User: The target is an aldo/keto reductase from Bacillota.

Target sequence: MSFHDKADVLDMILTENPDIEVVQIQFNYVDYEDPAIQSKACYEVCRKHNKSVIVMEPVKGSNLVNLPKEAKAVYDKLGTMSYASYALRFAVGFDGMMMVLSGMSDMNQMKDNLSFMKDFQPLSLKEQEAVKQVTEISLYALRSDFILNFCVL

Starting binder sequence: GRRDRDDDNVRPLVAHIQSFAAANPDDRDRAREFVREAFDVYDIRASDDEVEEAAEYALVAARRMADGDPGLLESLNRVEDLLRRLYRRSR

Co-folded model of the target and the binder:
């Protein structure tokens, strides 16, 4: 089942339809605590009902690869891991994640993803803090653009 | 369930093989080719029959997902169980 609403609606659907086996949700570190998308809350509802999860938008279209300069600087201080690696390691690191629908169908891109994912390591505490900082930078940049555009009008 | 070291190491492999099959559900040769390439990346030693079996299970799961068929979870679990066995055997 592909799901695109709030966690309380999902909880009601899974309660009323126990035969649903797998739920497809939008899930990435920017959307994780987003009040509209609620990736965390939807994931927790799936696990409460013992449902497996299919991840949509793990790189949020490519926005978690094509980062603002300030966000890139946060990751660059950690080392040499690609920006995509933080997003994919975040998504795959949760229990019950069975598929990752990144929008990639190119064999070379998929092989490249596997090359940095072999010997998989969950995000470290420092990497988790960096992900939170990148999230804040990305959300602030969006808010600033909206405020600036609204004030000009 | 609780993860061990092998679960952590194989999880991206399982996820990517399933995702590739879902993106290419009608191309058995391409699914087989990707399984071979993914096994090479992970240093998994597998026979041609085992490569074929992994690709076929992933394509069954991909078709069930596309059609909304019951048994999708069973098909996904078959792929995962096979890949975990082959991964552990190769370590």
């Amino acid at each position: 089942m592909s799901f695109h609403d709030k966690a309380d609606v999902l909880d009601m659907i899974l309660t009323e339809n126990p035969d649903i086996e797998v739920v497809q949700i939008q899930f990435n570190y920017v959307d994780y605590e987003d009040p509209a998308i609620q990736s965390k809350a939807c994931y927790e509802v799936c696990r409460k009902h013992n449902k497996s999860v299919i991840v949509m938008e793990p790189v949020k279209g490519s926005n978690l690869v094509n980062l603002p300069k300030e966000a890139k600087a946060v990751y660059d201080k950690l080392g040499t891991m690609s920006y995509a690696s933080y997003a994919l390691r975040f998504a795959v690191g949760f229990d019950g994640m069975m598929m990752v629908l990144s929008g990639m169908s190119d064999m070379n891109q998929m092989k490249d993803n596997l090359s940095f994912m072999k010997d998989f390591q969950p995000l470290s505490l420092k990497e988790q803090e960096a992900v939170k900082q990148v999230t804040e930078i990305s959300l602030y940049a969006l808010r600033s653009d909206f405020i600036l555009n609204f004030c000009v009008l | 369930g609780r993860r061990d070291r092998d679960d952590d190491n194989v999880r991206p492999l399982v996820a990517h093989i399933q995702s590739f099959a879902a993106a290419n559900p009608d191309d058995r040769d391409r699914a087989r080719e990707f399984v071979r390439e993914a096994f090479d990346v992970y240093d998994i030693r597998a026979s041609d029959d085992e490569v074929e079996e992994a690709a076929e299970y992933a394509l069954v799961a991909a078709r069930r997902m596309a059609d909304g068929d019951p048994g999708l979870l069973e098909s996904l679990n078959r792929v995962e169980d096979l890949l975990r066995r082959l991964y552990r055997r190769s370590r």

Expert: All structures and binding changes discussed here are computed predictions, not measurements.

User: The first step is D8S, F20L and F34Y. The binder's D8 grazes the target's F120, while F20 and F34 rest on its M107 and M110, with F34 also reaching L114. Does this variant outperform the starting binder?

Expert: No, it is predicted to underperform, so the start remains the parent sequence. The variant cannot be placed on the target with confidence. The phenylalanines may suit those nonpolar methionines better, but no single replacement can be blamed.

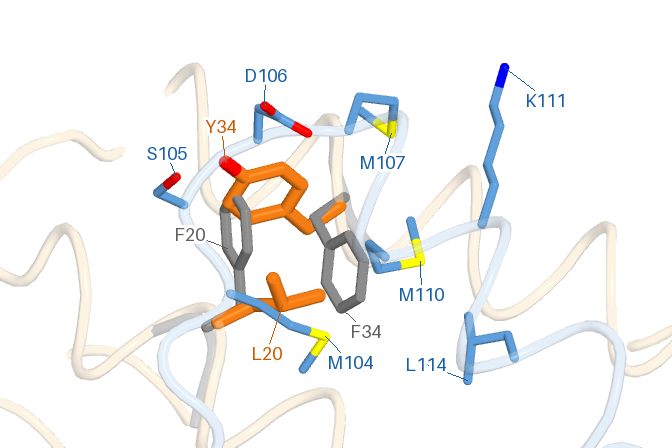
F34Y and F20L near the target's M107, M110 and L114, with old side chains gray, new ones orange and target residues blue. Only one of the repeated predictions is pictured each time, with dashes for its possible hydrogen bonds; the discussion ignores those that don't recur across predictions.

User: N77, in helix 4, only brushes the target's M98. Could N77Q boost binding?

Expert: No, predicted binding stays about level, and N77Q is not kept. The longer amide also just skims M98, suggesting a peripheral position.

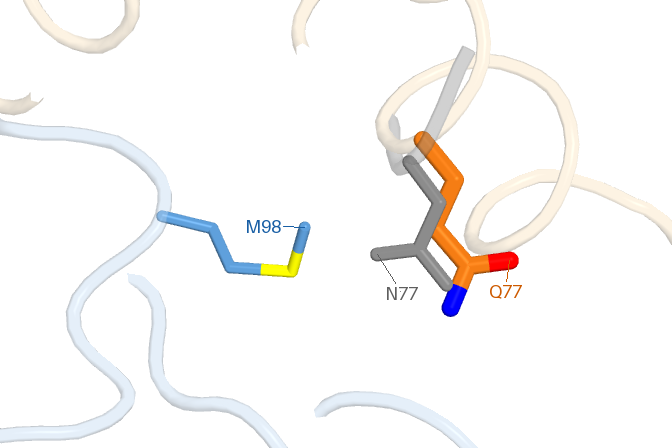
N77Q beside the target's M98.

User: Rate S19G with L76K: helps, hurts or neutral? S19 hydrogen-bonds to the target's V100 backbone, and L76 lies against its M98 and M99.

Expert: The pair helps greatly in the prediction and enters the parent sequence. G19 lightly touches the target's M99, V100 and L101, and K76 keeps M98. The binder's N9 gains a hydrogen bond to the target's K118 backbone, and L13 meets its L114. Removing the serine side chain may let helix 1 settle differently, though either replacement could be responsible.

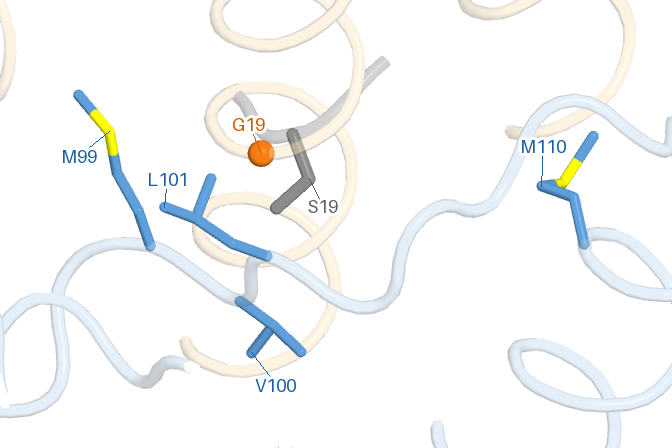
S19G facing the target's M99, V100 and L101.

User: R30 hydrogen-bonds to the target's S105 backbone. V41 touches its K111 and L114 and forms a backbone hydrogen bond with K118. Is it correct that R30N with V41A beats the parent sequence?

Expert: Incorrect; predicted binding is far worse, and both are dropped. N30 has no lasting contact, A41 loses K111, and the recent gains at the binder's N9 and L13 disappear. The shorter side chains probably cost helix 2 some reach.

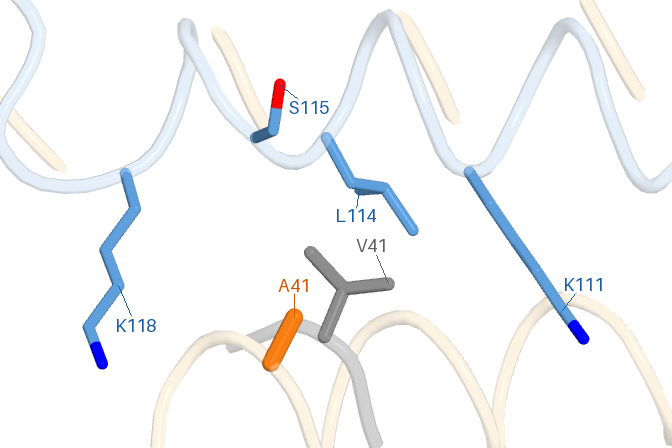
V41A near the target's K111, L114 and K118.

User: Could A15I, E53R and M65F strengthen binding? A15 touches the target's M99 and pairs backbone to backbone with V100. E53 makes no stable contact, and M65 rests on the target's I54 and M99.

Expert: Yes, binding is predicted to improve, and all three are carried forward. I15 nestles among the target's V92, M97, M99 and V100, F65 meets its I54 and L101, and R53 stays clear. Fuller coverage of this hydrophobic surface is a plausible reason, though the contributions cannot be separated.

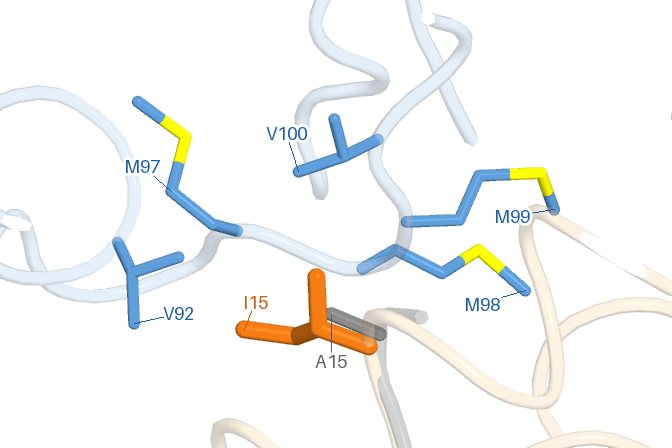
A15I among the target's V92, M97, M99 and V100.

User: How do N9T, P12A, H16I and F34M rate? N9 hydrogen-bonds to the target's K118 and F120 backbones, and P12 touches its V92, M117 and F120. H16 lies against its M110, L114 and M117, and F34 against M107 and M110.

Expert: They help, by prediction, and join the parent sequence. T9 keeps the F120 bond, A12 keeps M117 and F120, and M34 keeps M110. I16 sits against the target's N113, L114 and M117. Isoleucine may suit that largely nonpolar patch better than histidine, and alanine generally favors helices, but the gain belongs to the set.

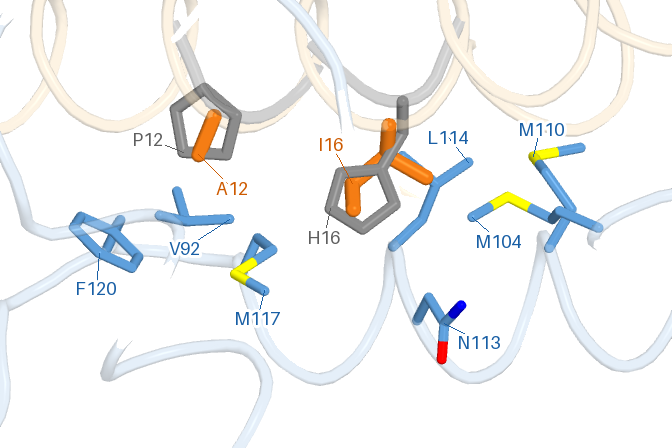
H16I and P12A near the target's L114, M117 and F120.

User: V41 now leans on the target's L114 and K118. Does V41I outperform the parent sequence?

Expert: No, predicted performance is on par, so valine stays. I41 touches the target's K111 and L114 and retains the K118 backbone bond, apparently trading one contact for a similar one.

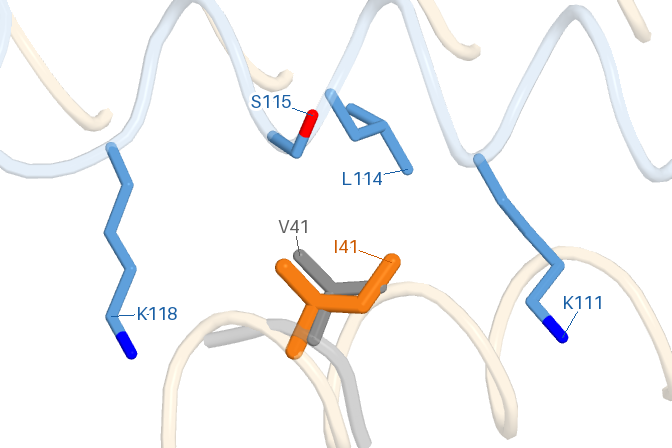
V41I beside the target's K111, L114 and K118.

User: R5 rests on the target's D119 and Q121, while E37 touches its M107 and forms a salt bridge with K111. Could R5A with E37D improve binding?

Expert: No, predicted binding hardly moves, and neither is kept. A5 loses its contacts, and D37 touches K111 without the bridge. These contacts may be dispensable, or offset by a new salt bridge from the binder's D43 to the target's K118.

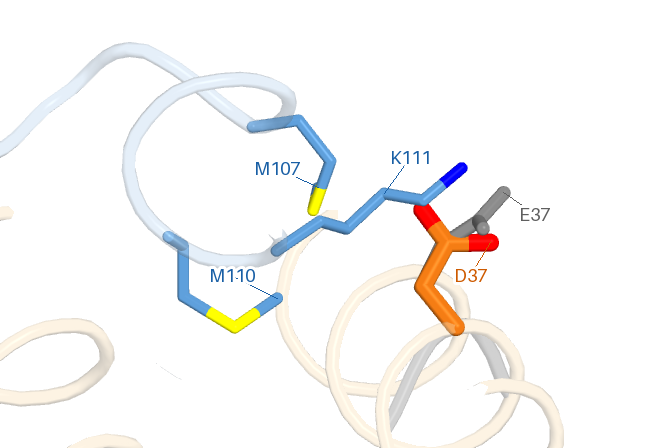
E37D near the target's M107 and K111.

User: What is the rating for I16N? I16 sits against the target's N113, L114 and M117.

Expert: It hurts predicted binding and is discarded. N16 retains only L114 of that patch. A polar amide probably pays to shed its water here without matching the fit of isoleucine.

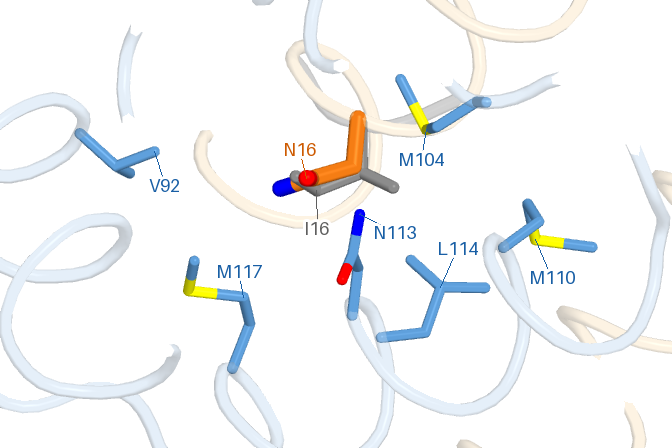
I16N facing the target's N113, L114 and M117.

User: A22 grazes the target's M99, and G71, in a loop, makes a backbone hydrogen bond with its E21. Is it correct that A22V with G71R binds better?

Expert: Incorrect; the pair is predicted to bind worse and is dropped. V22 meets M99 more fully, but R71 loses hold, and the binder's L72 loses the target's E21 and V22. The loop may need glycine's backbone freedom, although A22V could also contribute.

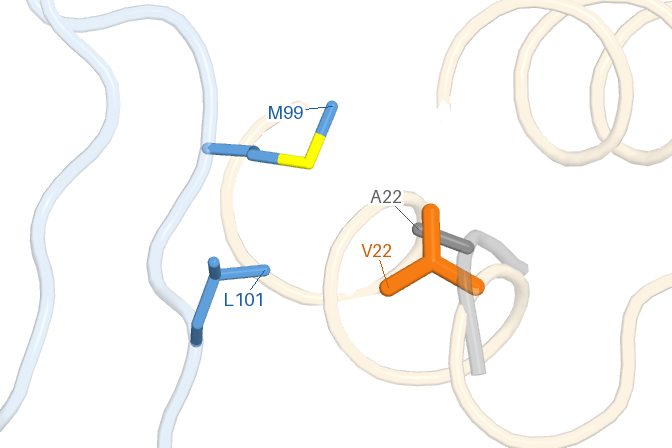
A22V beside the target's M99 and L101.

User: Could Q18R, F20Y, E33I and L73A boost binding? Q18 touches the target's M99, F20 spans its S105, D106, M107 and M110, E33 meets M107, and L73 meets M98.

Expert: No, they likely reduce it, according to the prediction, and none is kept. R18 adds a hydrogen bond to the target's M98 backbone, and Y20 shifts from S105 and D106 toward M104. I33 only skims M107, while A73 swaps M98 for a backbone bond with E21. The new bonds perhaps fail to repay the lost packing.

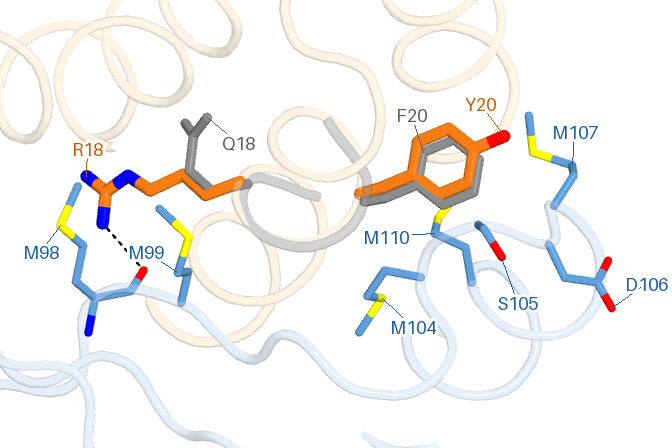
F20Y and Q18R near the target's M98, M99, M107 and M110.

User: Rate I16T with F65M. I16 contacts the target's N113, L114 and M117, and F65 its I54, M99 and L101.

Expert: They hurt badly in the prediction, so the parent sequence stands. T16 touches M110 and L114 but loses N113 and M117, and the binder's R5 and T9 lose contacts too. M65 keeps the same partners, which points tentatively to the smaller, more polar threonine.

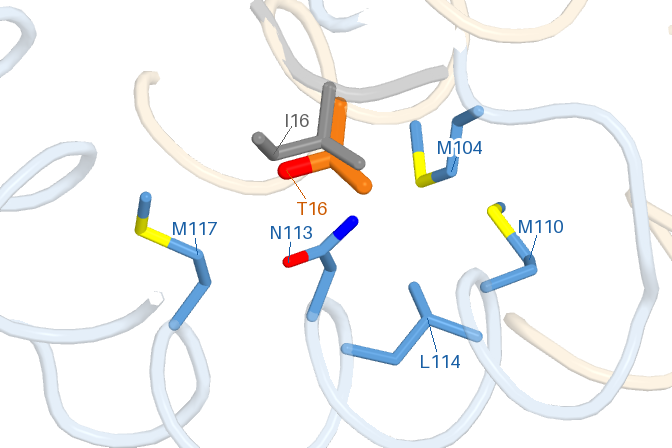
I16T near the target's M110, L114 and M117.

User: Do I16W, E37N and L72Q outperform the parent sequence? I16 holds the target's L114 and M117 patch, E37 bridges to its K111, and L72 rests on its V22 and M98.

Expert: No, they are predicted to underperform by a wide margin and are dropped. W16 extends to the target's L88 and V100, N37 loses the salt bridge, and Q72 loses M98. The binder's R5 and I17 also lose contacts, so the bulky ring may displace helix 1, though the other replacements cloud this.

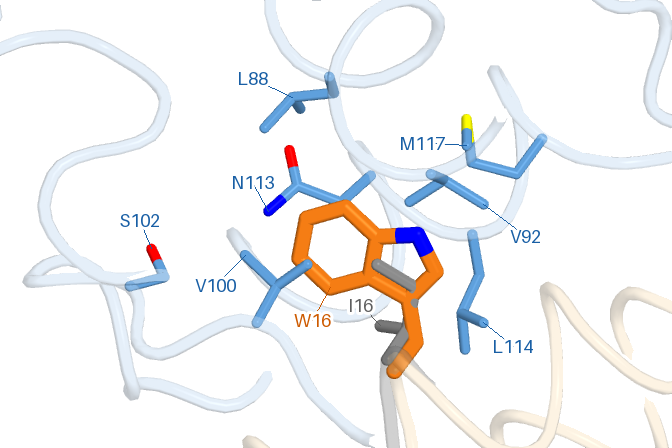
I16W among the target's L88, V100, L114 and M117.

User: Could A12I with I16W raise affinity? A12 touches the target's M117 and F120, and I16 its N113, L114 and M117.

Expert: No, predicted affinity falls, and neither is kept. I12 adds the target's V92, and W16 spreads onto L88, V92, V100, M104 and M110. Yet the binder's R5 and T9 lose contacts, suggesting that the combined bulk unseats the start of helix 1.

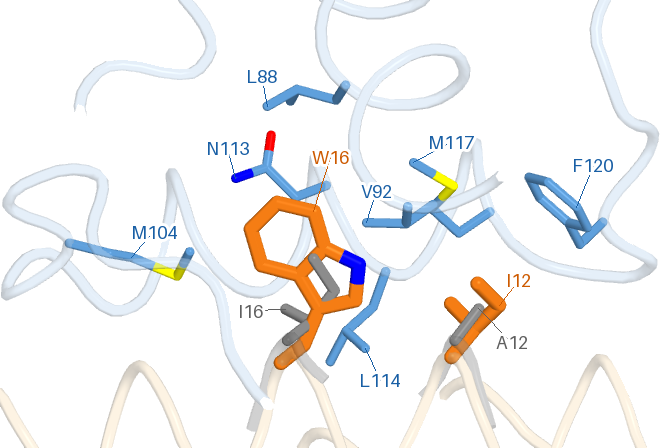
I16W and A12I near the target's L88, V92, M117 and F120.

User: Do Q18E, M34Q, E37D and K76R help or hurt? In order, the old residues touch the target's M99, M110, M107 with K111, and M98.

Expert: They hurt predicted binding severely and are discarded. Those partners all remain, Q34 adds M107, and R76 bonds to the M98 backbone, but the K111 salt bridge goes. The contacts explain little; a negative charge at 18 and an amide at 34 may be poor company for methionines.

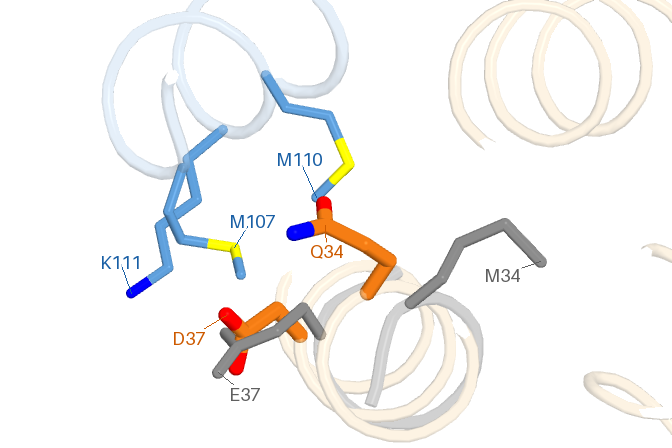
E37D and M34Q near the target's M107, M110 and K111.

User: Next come I15W, I16L, V41D and L72F. I15 lies against the target's V92 and M97 through V100, I16 and V41 flank its L114, and L72 touches its E21, V22 and M98. Is this variant better?

Expert: No, it is predicted to be far worse and is dropped. W15 trades M97 for the target's L88, and L16 adds M110. D41 keeps only its K118 backbone bond, while F72 moves to I54 and M99. Crowding and a charge near L114 are both possible causes.

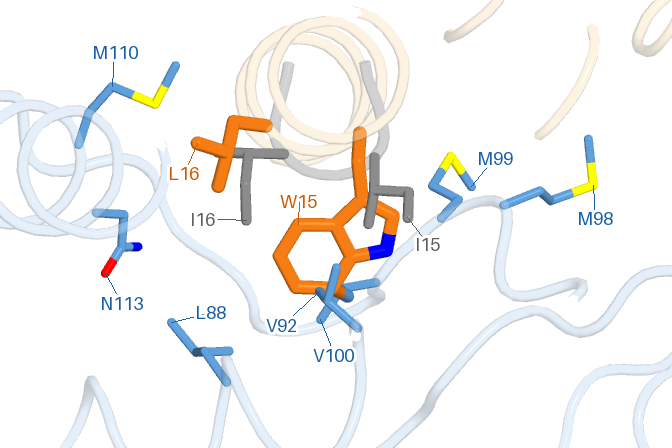
I15W and I16L near the target's L88, V92, M99 and M110.

User: E37 touches the target's M107 and forms the salt bridge with K111. Could E37K boost binding?

Expert: No, predicted binding stays about level, and glutamate remains. K37 keeps only M107. Since even reversing the charge is tolerated, that bridge probably contributes little.

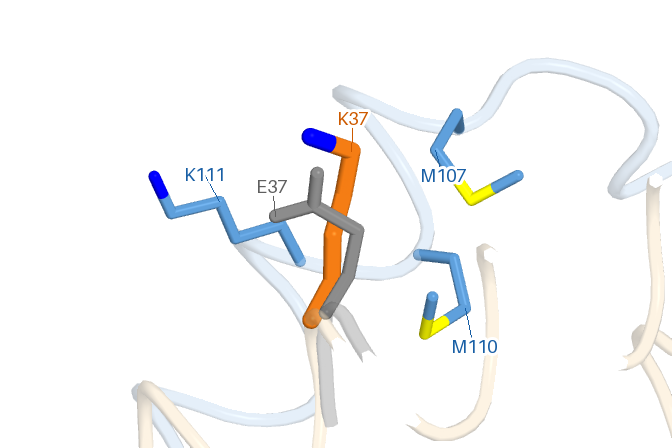
E37K beside the target's M107 and K111.

User: L13, in helix 1, only grazes the target's L114. How does L13A rate?

Expert: It helps predicted binding and is carried forward. A13 lightly touches the target's L114 and M117, and the binder's T9 gains a hydrogen bond to the target's D119 backbone. Trimming a poorly used side chain may let the helix seat better.

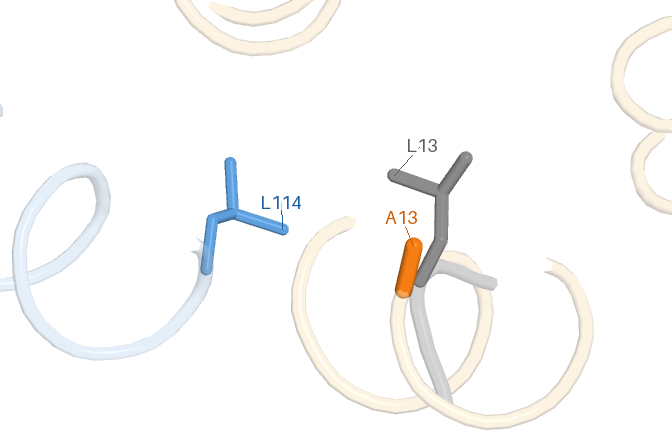
L13A beside the target's L114.

User: Which design is best overall, and what does this target want?

Expert: The L13A variant is best, with a confident modelled interface and predicted binding far better than the start.

Final sequence: GRRDRDDDTVRAAVIIIQGFAAANPDDRDRAREMVREAFDVYDIRASDDEVERAAEYALVAARRFADGDPGLLESKNRVEDLLRRLYRRSR

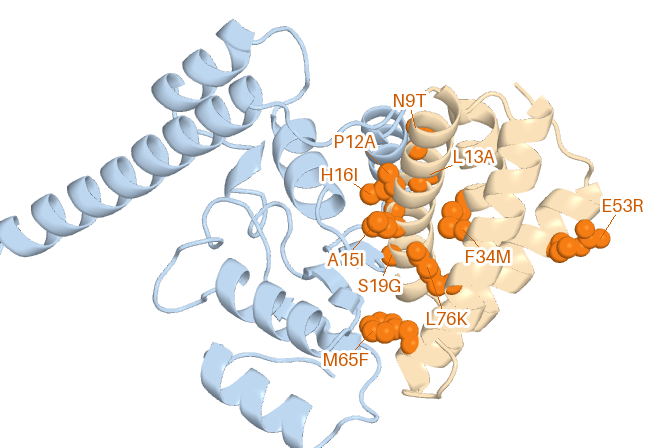
The final complex, with the target pale blue, the binder pale orange and side chains that differ from the start as orange spheres.

The predictions favor a mostly hydrophobic interface led by the binder's helix 1. I15 covers the target's V92 and M97 through V100, and I16 meets its L114 and M117. Position 16 seems to want a medium-sized nonpolar side chain, with isoleucine the best supported. Alanine is favored at 13, and the small A12 and G19 arrived in improving sets, as did T9, which bonds to the target's backbone.

Around this core, the predictions favor retaining nonpolar binder residues: F20 and M34 on the target's M110, valine or isoleucine at 41 on its L114, F65 on its I54, M99 and L101, and L72 on its V22 and M98, next to the flexible G71. Binder positions 37 and 77 appear tolerant.

The predictions argue against polar residues at 16 and, less certainly because those replacements came in groups, against tryptophan at 15 or 16 and polar replacements across the hydrophobic face.